# Mutating a nanobody against a fungal HPt domain

The target was a fungal HPt domain-containing protein, a member of the histidine phosphotransfer family. The site was a mostly helical surface, with a hydrophobic patch lying beside a stretch of polar side chains.

Target sequence: MTTFDQLLDMDDEDDHGFSFSIVSNYFEQAEATFKEMDTALNKGDLSELSRLGHFLKGSSAAIGLSKVKKTCERIQNIGNRQDGEERLTEAEALKRIESLLEQVKEEYAEAEAHLKSIYEEAR

Starting nanobody: EVQLVESGGGLVQPGGSLRLSCAASGFLEHLVLISWVRQAPGKGLEWVSYISVISGTTNYADSVKGRFTISRDNSKNTLYLQMNSLRAEDTASYYCARVYLDGTITIVWGQGTLVTVSS

Predicted structure:
Amino acid sequence: MTTFDQLLDMDDEDDHGFSFSIVSNYFEQAEATFKEMDTALNKGDLSELSRLGHFLKGSSAAIGLSKVKKTCERIQNIGNRQDGEERLTEAEALKRIESLLEQVKEEYAEAEAHLKSIYEEAR
Amino acid sequence: EVQLVESGGGLVQPGGSLRLSCAASGFLEHLVLISWVRQAPGKGLEWVSYISVISGTTNYADSVKGRFTISRDNSKNTLYLQMNSLRAEDTASYYCARVYLDGTITIVWGQGTLVTVSS
């Protein structure tokens, strides 16, 4: 059973309000985190990018968004100037994170649309 | 670790008002939602209201809109529910709940406070 299935199991058959409120608050947290990542990227703050990547990785795992989680994990590691076994300069790390931030925003948008459609159908 | 303690329940006549409090102690990261949930006798859980931690946005179940107001006081780490124009169908045990997203979903519940609306 996936983490996502556990979220759906929390609903009453006739009332999805509580599980939807959890997912809605994840959306708000994720969007706030993306804005903080944009700010950190503009400042060249790799340490903050790593912290934010770690933070959103945990939240995304909790609601079962595997693609978002994996991309956040890469942002976390590259913020520490590591990409697999490759060590990065600060400039290389920032350039890769810029790309990954675009990627994760797209992955997030797809996941958000999917989750909202599930709750609309269940109403 | 986080512990939640509700207070302010009691017996009130229809049309009356009560204010519930939920004091939190302890700390956990990844808090996303602070809410009130109720359980009427012999019924299932019904969410009542919540505050989004990031935006501060408040939301209400249709059954309580216009009558209940959720608020928080960050300096006291306390959540409130102002209940006005109470009806018999509002009779329930009221619980505060905090939701955390950190690898998994964690919900911390209080022990509840009973609200009885009766003549």
């Amino acid at each position: 059973m996936t983490t996502f299935d556990q979220l759906l199991d929390m609903d009453d058959e006739d009332d999805h309000g509580f599980s939807f409120s959890i997912v809605s608050n994840y959306f708000e947290q994720a969007e706030a985190t993306f804005k903080e990542m944009d700010t950190a990227l503009n400042k060249g703050d790799l340490s903050e990018l790593s912290r934010l990547g770690h933070f959103l990785k945990g939240s995304s795992a909790a609601i079962g968004l595997s693609k978002v989680k994996k991309t956040c994990e890469r942002i976390q590691n590259i913020g520490n100037r590591q990409d697999g076994e490759e060590r990065l300069t600060e400039a290389e790390a920032l350039k890769r994170i810029e790309s990954l931030l675009e990627q994760v925003k797209e992955e997030y948008a797809e996941a958000e649309a999917h989750l909202k459609s599930i709750y609309e159908e269940a109403r | 670790e986080v512990q939640l303690v509700e207070s302010g329940g009691g017996l009130v006549q229809p049309g009356g008002s009560l204010r519930l409090s939920c004091a939190a102690s302890g700390f956990l990261e990844h808090l996303v939602l602070i809410s009130w949930v109720r359980q009427a006798p012999g019924k299932g859980l019904e969410w009542v209201s919540y505050i989004s931690v990031i935006s501060g946005t408040t939301n209400y179940a249709d059954s309580v809109k216009g009558r209940f107001t959720i608020s928080r006081d960050n300096s006291k780490n306390t959540l409130y529910l102002q209940m006005n124009s109470l009806r018999a169908e509002d009779t329930a045990s009221y619980y505060c709940a905090r939701v955390y997203l950190d690898g998994t979903i964690t919900i911390v519940w209080g022990q509840g406070t009973l609200v009885t609306v009766s003549s």

Residues are numbered sequentially along each chain, without an antibody numbering scheme. Nothing was measured experimentally: all structures and binding effects here are computational predictions.

In the starting model, the binder's CDR3 laid V99, L101, I105 and I107 over the hydrophobic patch, which included target M10, F18, I22 and A62. CDR1 and CDR2 covered the polar stretch around target S21, N25, E28 and Q29, while framework W47 rested on target G17 and F18. Each candidate was built from the best design so far, the template, and compared with it.

## I51Y, L101Q and G103I

The I51Y, L101Q and G103I variant was predicted to bind less strongly than the template. Binder L101 had packed against target Y26, S59, A62 and I63, but glutamine kept only A62. I103 lost glycine's backbone hydrogen bond to target G58, and Y51 made no steady contact. Either CDR3 loss could have been costly, though the mutations were not separated.

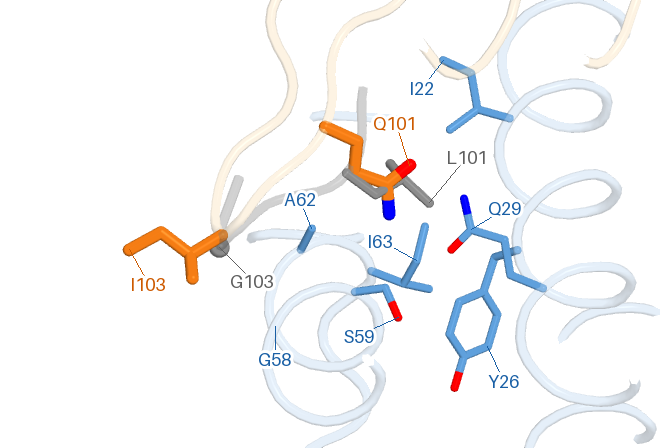
L101Q and G103I near target Y26, G58, S59, A62 and I63, with old side chains gray, new ones orange and target residues blue. Each close-up shows one of several predicted models, with close polar atoms joined by dashes; the discussion ignores those that don't recur across predictions.

## I105L and I107M

With I105L and I107M in CDR3, the binder was predicted to hold the target more loosely. M107 preserved the packing on target M10 and F18, whereas L105 exchanged target L7, M10 and A62 for I22. Leucine branches farther from the backbone than isoleucine, so this may have been a matter of shape.

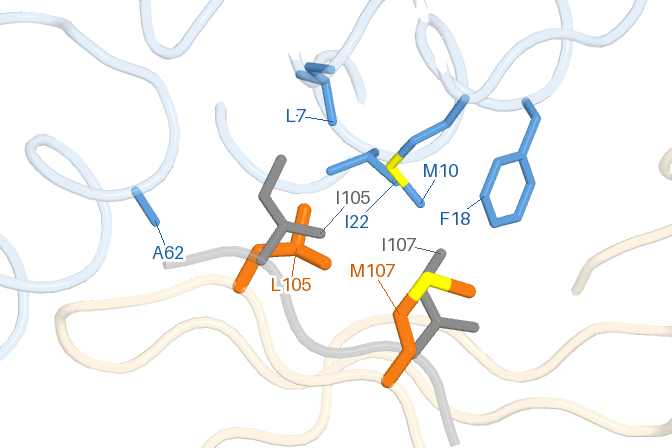
I105L and I107M with target L7, M10, F18, I22 and A62.

## V32L and L101Y

For V32L with L101Y, predicted binding deteriorated sharply. The complex could no longer be placed with confidence, so there were no new contacts to interpret. Both mutations enlarged side chains already lying against the target, at N25 and around A62 respectively, which makes crowding a plausible but unproven cause.

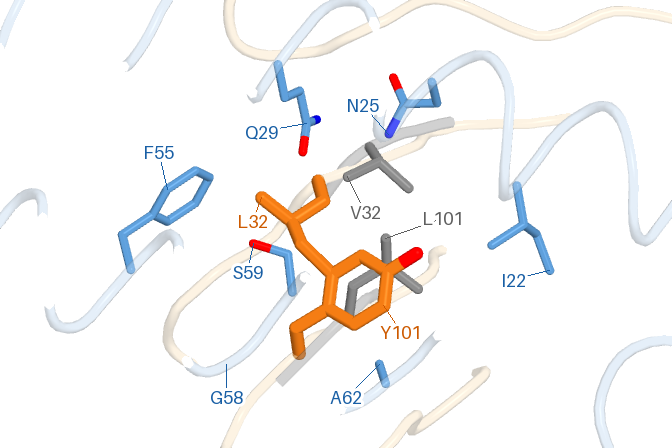
L101Y and V32L with target I22, N25, S59 and A62.

## L31V, I51V and V99P

Together, L31V, I51V and V99P did essentially nothing to predicted binding, and the template stayed. Binder positions 31 and 51 had only grazed the target. In CDR3, P99 kept valine's contact with target I22 but lost F18, while binder I54 gained packing on target E28. A compact nonpolar ring seemed tolerable at 99, at least in this combination.

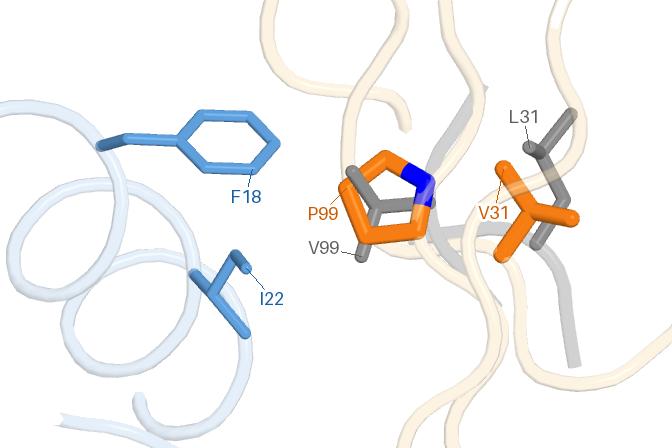
V99P and L31V, with target F18 and I22.

## T57S

The T57S variant was expected to bind about as strongly as the template and was not kept. This CDR2 threonine had just brushed target E28, and serine made no steady contact, so the lost methyl group apparently mattered little. A new backbone hydrogen bond between binder G103 and target A62 brought no evident benefit.

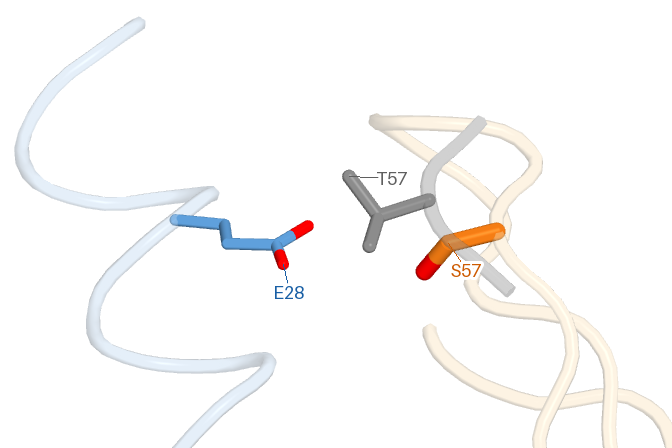
T57S beside target E28.

## L31W, S35R and I54R

Carrying L31W, S35R and I54R, the binder was expected to grip more loosely. Yet R35 packed on target F18 and hydrogen-bonded to S21, and R54 added a salt bridge to target E36 while retaining Q29. W31 remained marginal. These contacts do not explain the decline, although the cost of desolvating and ordering arginines can outweigh their new bonds.

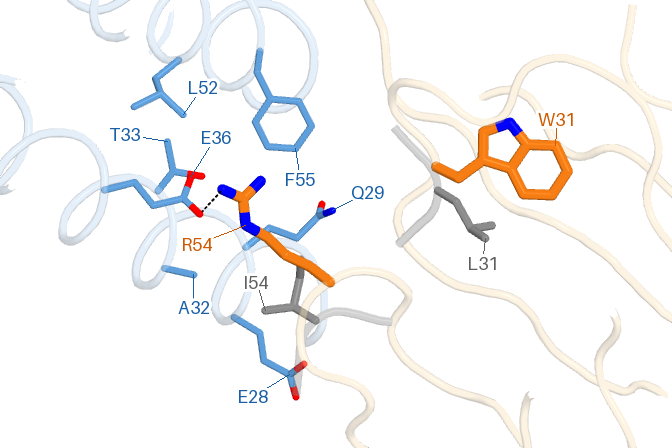
I54R and L31W with target E28, Q29, E36 and F55.

## H30N, L33V and Y50N

With H30N, L33V and Y50N, predicted binding improved, and this candidate became the template. N30 still lay against target F55 and N50 against target S21. V33 packed on target N25, where leucine had also reached S21 and I22, and binder A97 picked up target F18. All the replacements were smaller, perhaps letting the nanobody settle more comfortably, but none can be credited individually.

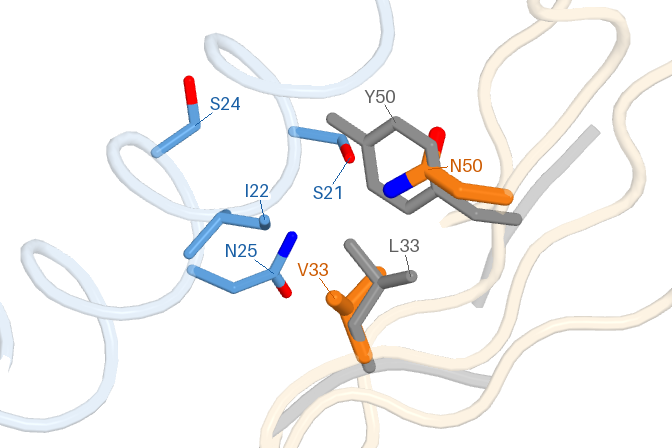
L33V and Y50N with target S21, I22, S24 and N25.

## I54L and T57S

The effect of I54L with T57S was to improve predicted binding, and both were carried forward. In CDR2, L54 packed on target E28 as well as Q29, presumably against the aliphatic parts of those polar side chains. S57 made no steady contact. Since T57S alone had been neutral on the earlier template, leucine was the likelier contributor.

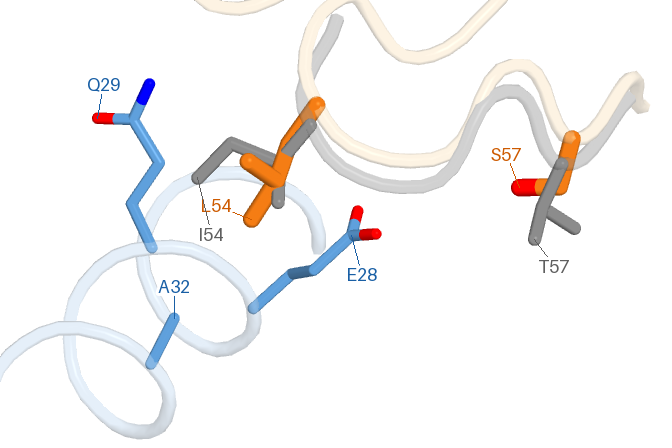
I54L and T57S with target E28, Q29 and A32.

## V32I

The V32I variant was computed to bind about as well as the template, which was retained. In CDR1, V32 had been lying against target Q29, while isoleucine packed on I22 and N25 instead. Binder L54 also lost target Q29, so the extra carbon seems to have redistributed packing without a net gain.

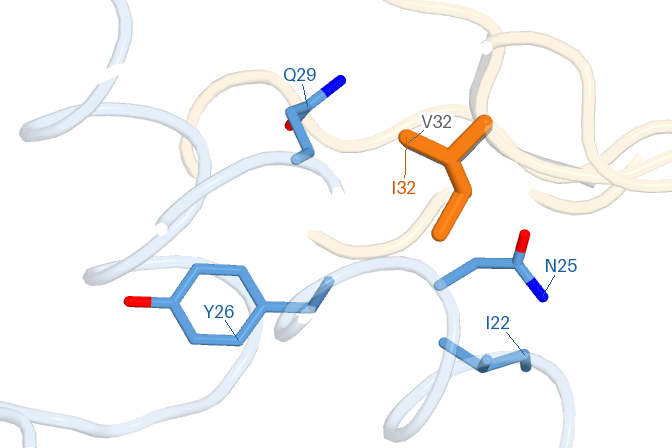
V32I with target I22, N25, Y26 and Q29.

## V53L

With V53L, the binder was modelled as attaching more loosely. Valine had only skimmed target N25 and leucine made no steady contact, but binder N30 lost a hydrogen bond to target Q29. The effect may have been indirect, with this CDR2 residue helping to position neighboring CDR1.

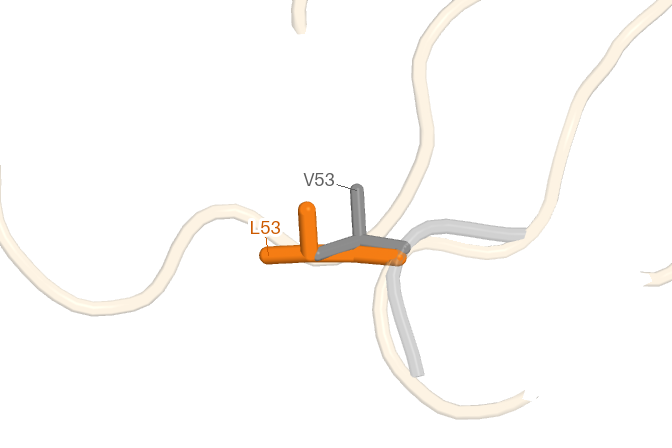
V53L, with no target residue close enough to be drawn.

## L31D and L101F

For L31D with L101F, computed binding fell steeply. F101 kept leucine's partners and added target I22, while D31 remained at the fringe of target Q29. However, binder N30 and V32 lost target Q29, and V33 lost target I22, despite a new hydrogen bond from N50 to target S21. Either the bulky ring or the new charge could have unsettled CDR1.

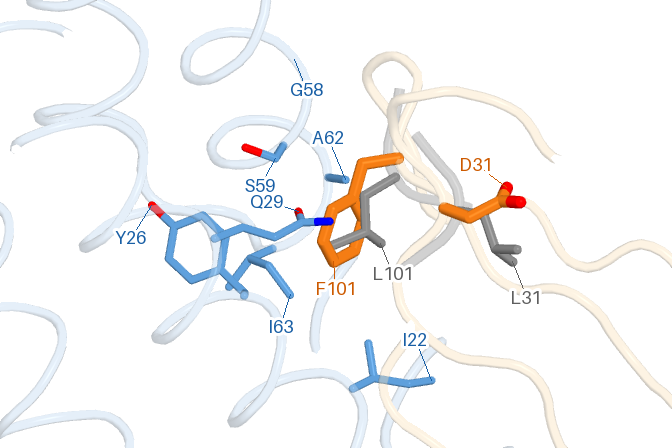
L101F and L31D with target I22, Y26, Q29, S59, A62 and I63.

## V32P and D102G

Introducing V32P and D102G greatly reduced predicted binding. P32 gave up valine's packing on target Q29, binder N30 lost target Q29 and F55, and V33 lost target I22. Position 102 stayed peripheral, although L101 gained a backbone hydrogen bond to target S59. Proline may have distorted CDR1, but a more flexible CDR3 could also have contributed.

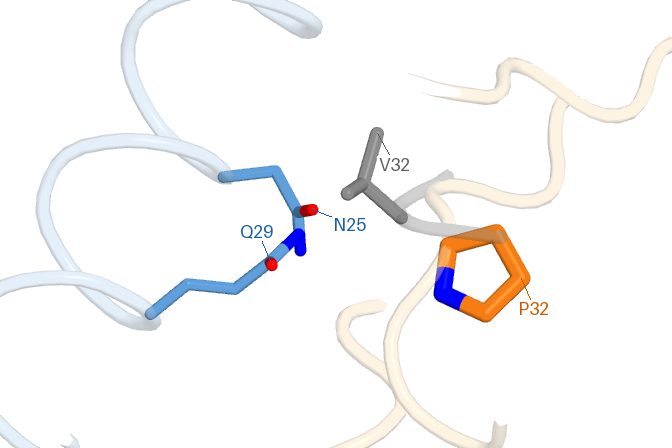
V32P with target N25 and Q29.

## S52T

The S52T variant was predicted to bind far less strongly. In CDR2, serine had hydrogen-bonded to target N25 and E28, whereas threonine merely packed on N25. Binder N30 and W47 also lost hydrogen bonds, to target Q29 and D15 respectively. Such widespread changes from an added methyl group suggested very little room here.

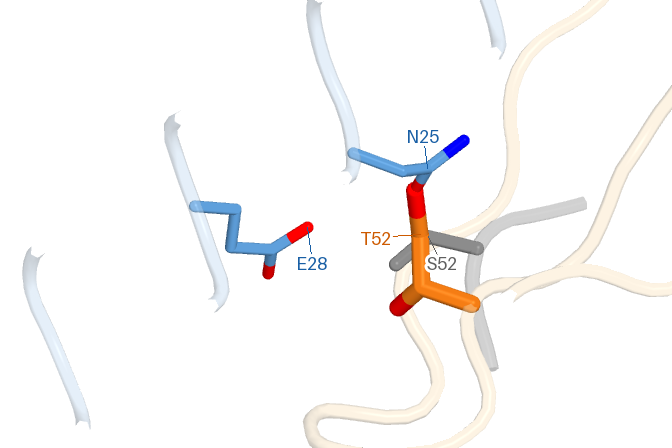
S52T with target N25 and E28.

## S52G

With S52G, the binder was predicted to hold the target more tightly, and it became the template. Glycine also gave up the bonds to target N25 and E28, and binder N30 and V37 lost contacts. In exchange, binder N50 and N59 hydrogen-bonded to target S21, and the W47 backbone bonded to target D12. Taken with threonine, this suggested that small size at 52 mattered more than a hydroxyl, perhaps by letting the surrounding surface seat better.

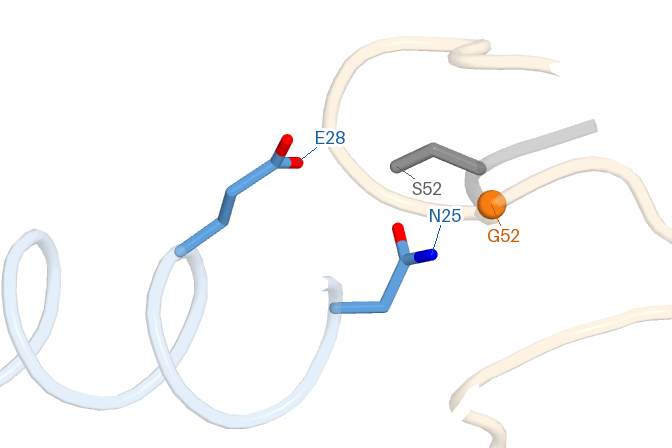
S52G with target N25 and E28.

## L54I

On reverting position 54 with L54I, predicted binding deteriorated markedly. Isoleucine kept target Q29 but lost E28, and binder W47 lost its backbone bond to target D12. This isolated leucine's value in the current template, where its branching apparently suited the target helix better.

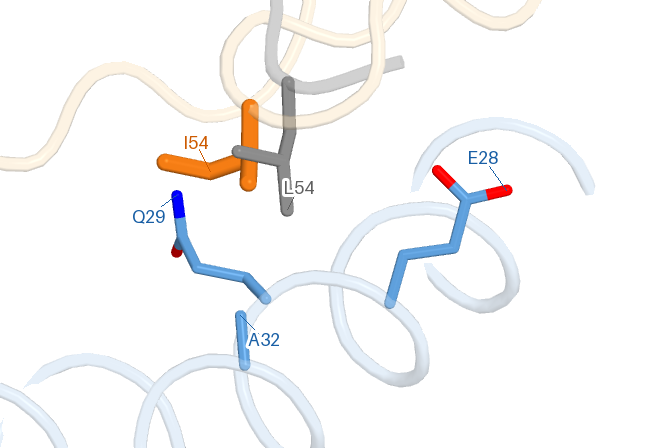
L54I with target E28, Q29 and A32.

## V99F

The V99F mutation cut predicted binding severely. Phenylalanine packed on target F18 and I22 just as valine had, but binder W47, N59 and I105 lost contacts with target D12, S21 and M10 respectively. Only N30 gained, recovering target F55. Given the earlier tolerance of proline, the ring was probably too large and propped the surfaces apart.

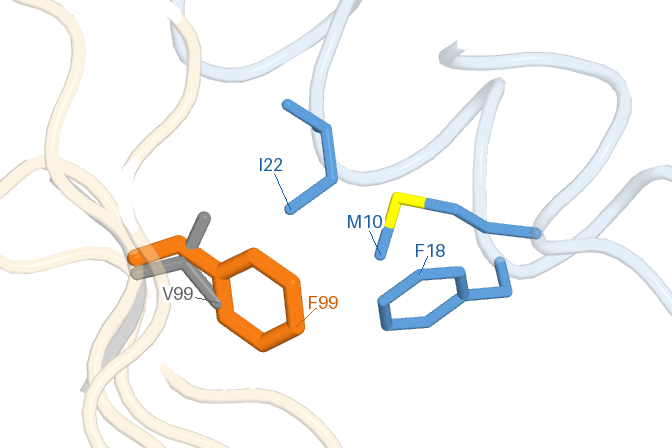
V99F with target M10, F18 and I22.

## L54K, S55W and S57F

The L54K, S55W and S57F variant was modelled as binding much more weakly. The pose shifted, with K54 on target F55, W55 spread across target Q29, A32, T33, E36 and F55, and F57 on target E28 and A32. The binder's serines had hydrogen-bonded to target E28 and N25, and those bonds went, along with CDR1 packing on target N25 and I22. The bulkier CDR2 seems to have made its new contacts by displacing a better fit.

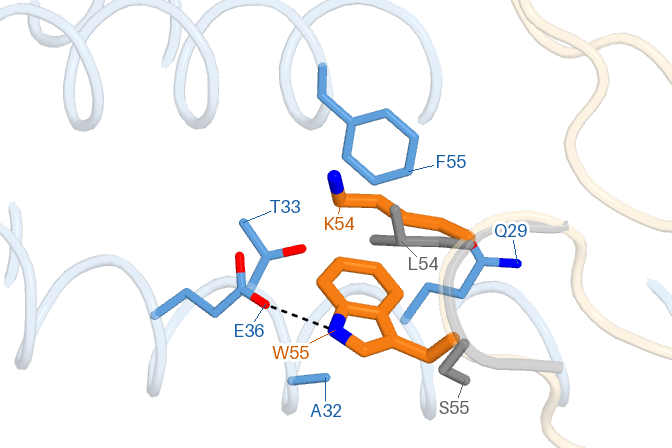
S55W and L54K with target Q29, A32, T33, E36 and F55, the old binder laid onto the new pose.

## L101N, G103F and T104I

With L101N, G103F and T104I, the binder was expected to hold far more loosely, and no reliable pose emerged. Position 104 had been marginal, but the other mutations replaced a well-packed leucine with a polar residue and put a ring where glycine bonded to the target G58 backbone. Either could plausibly have dislodged CDR3.

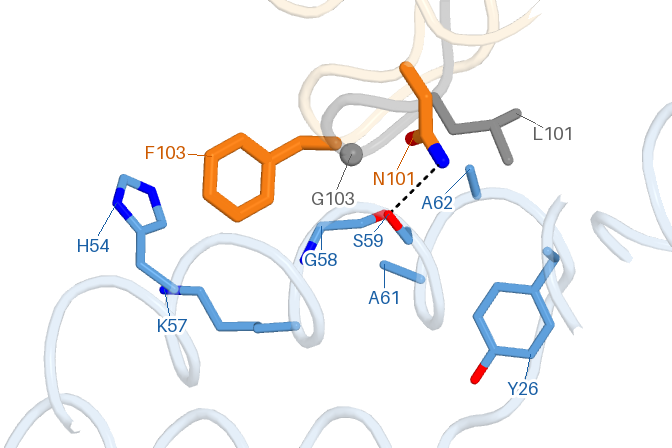
L101N and G103F with target Y26, G58, S59, A61 and A62.

## The resulting design

The best design was the S52G candidate, which also carried H30N, L33V, Y50N, I54L and T57S. It was predicted to bind far better than the starting nanobody, with a confidently modelled interface.

Final sequence: EVQLVESGGGLVQPGGSLRLSCAASGFLENLVVISWVRQAPGKGLEWVSNIGVLSGSTNYADSVKGRFTISRDNSKNTLYLQMNSLRAEDTASYYCARVYLDGTITIVWGQGTLVTVSS

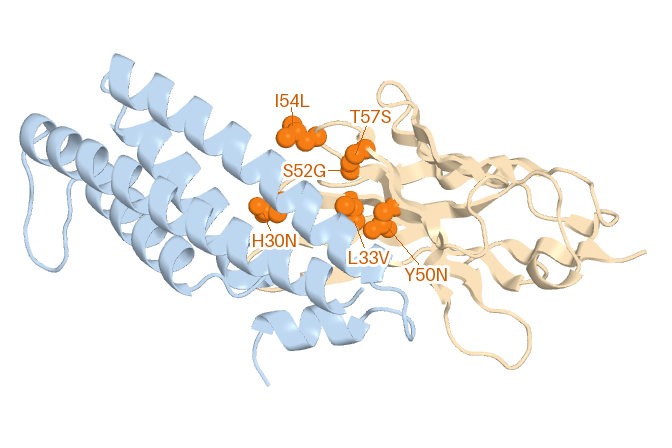
The final complex, target pale blue and binder pale orange, with side chains that differ from the start shown as orange spheres.

## What this target wants from a binder

Over the hydrophobic patch, the predictions favored the original aliphatic CDR3: V99 on target F18 and I22, L101 among target I22, Y26, S59, A62 and I63, and I105 on target L7, M10 and A62. Binder G103 supplied a backbone bond to target G58, and W47 covered target G17 and F18. Every candidate that changed 101, 103 or 105 fared worse, though always with other mutations present.

Along the polar stretch, the predictions favored glycine at binder position 52 and leucine at 54, against target E28 and Q29. Compact polar residues provided the hydrogen bonds, binder N50 and N59 to target S21, S55 to target E28 and S57 to target N25. In CDR1, the valines at 32 and 33 packed on target N25, and the L31 backbone bonded to target Q29.

The models argued against threonine at binder position 52, leucine at 53, isoleucine at 54 and phenylalanine at 99, and more tentatively against polar or aromatic residues at 101 and bulk across CDR2. Larger side chains often added local contacts while predicted binding fell, so the preference was for modest ones that let the whole interface fit together.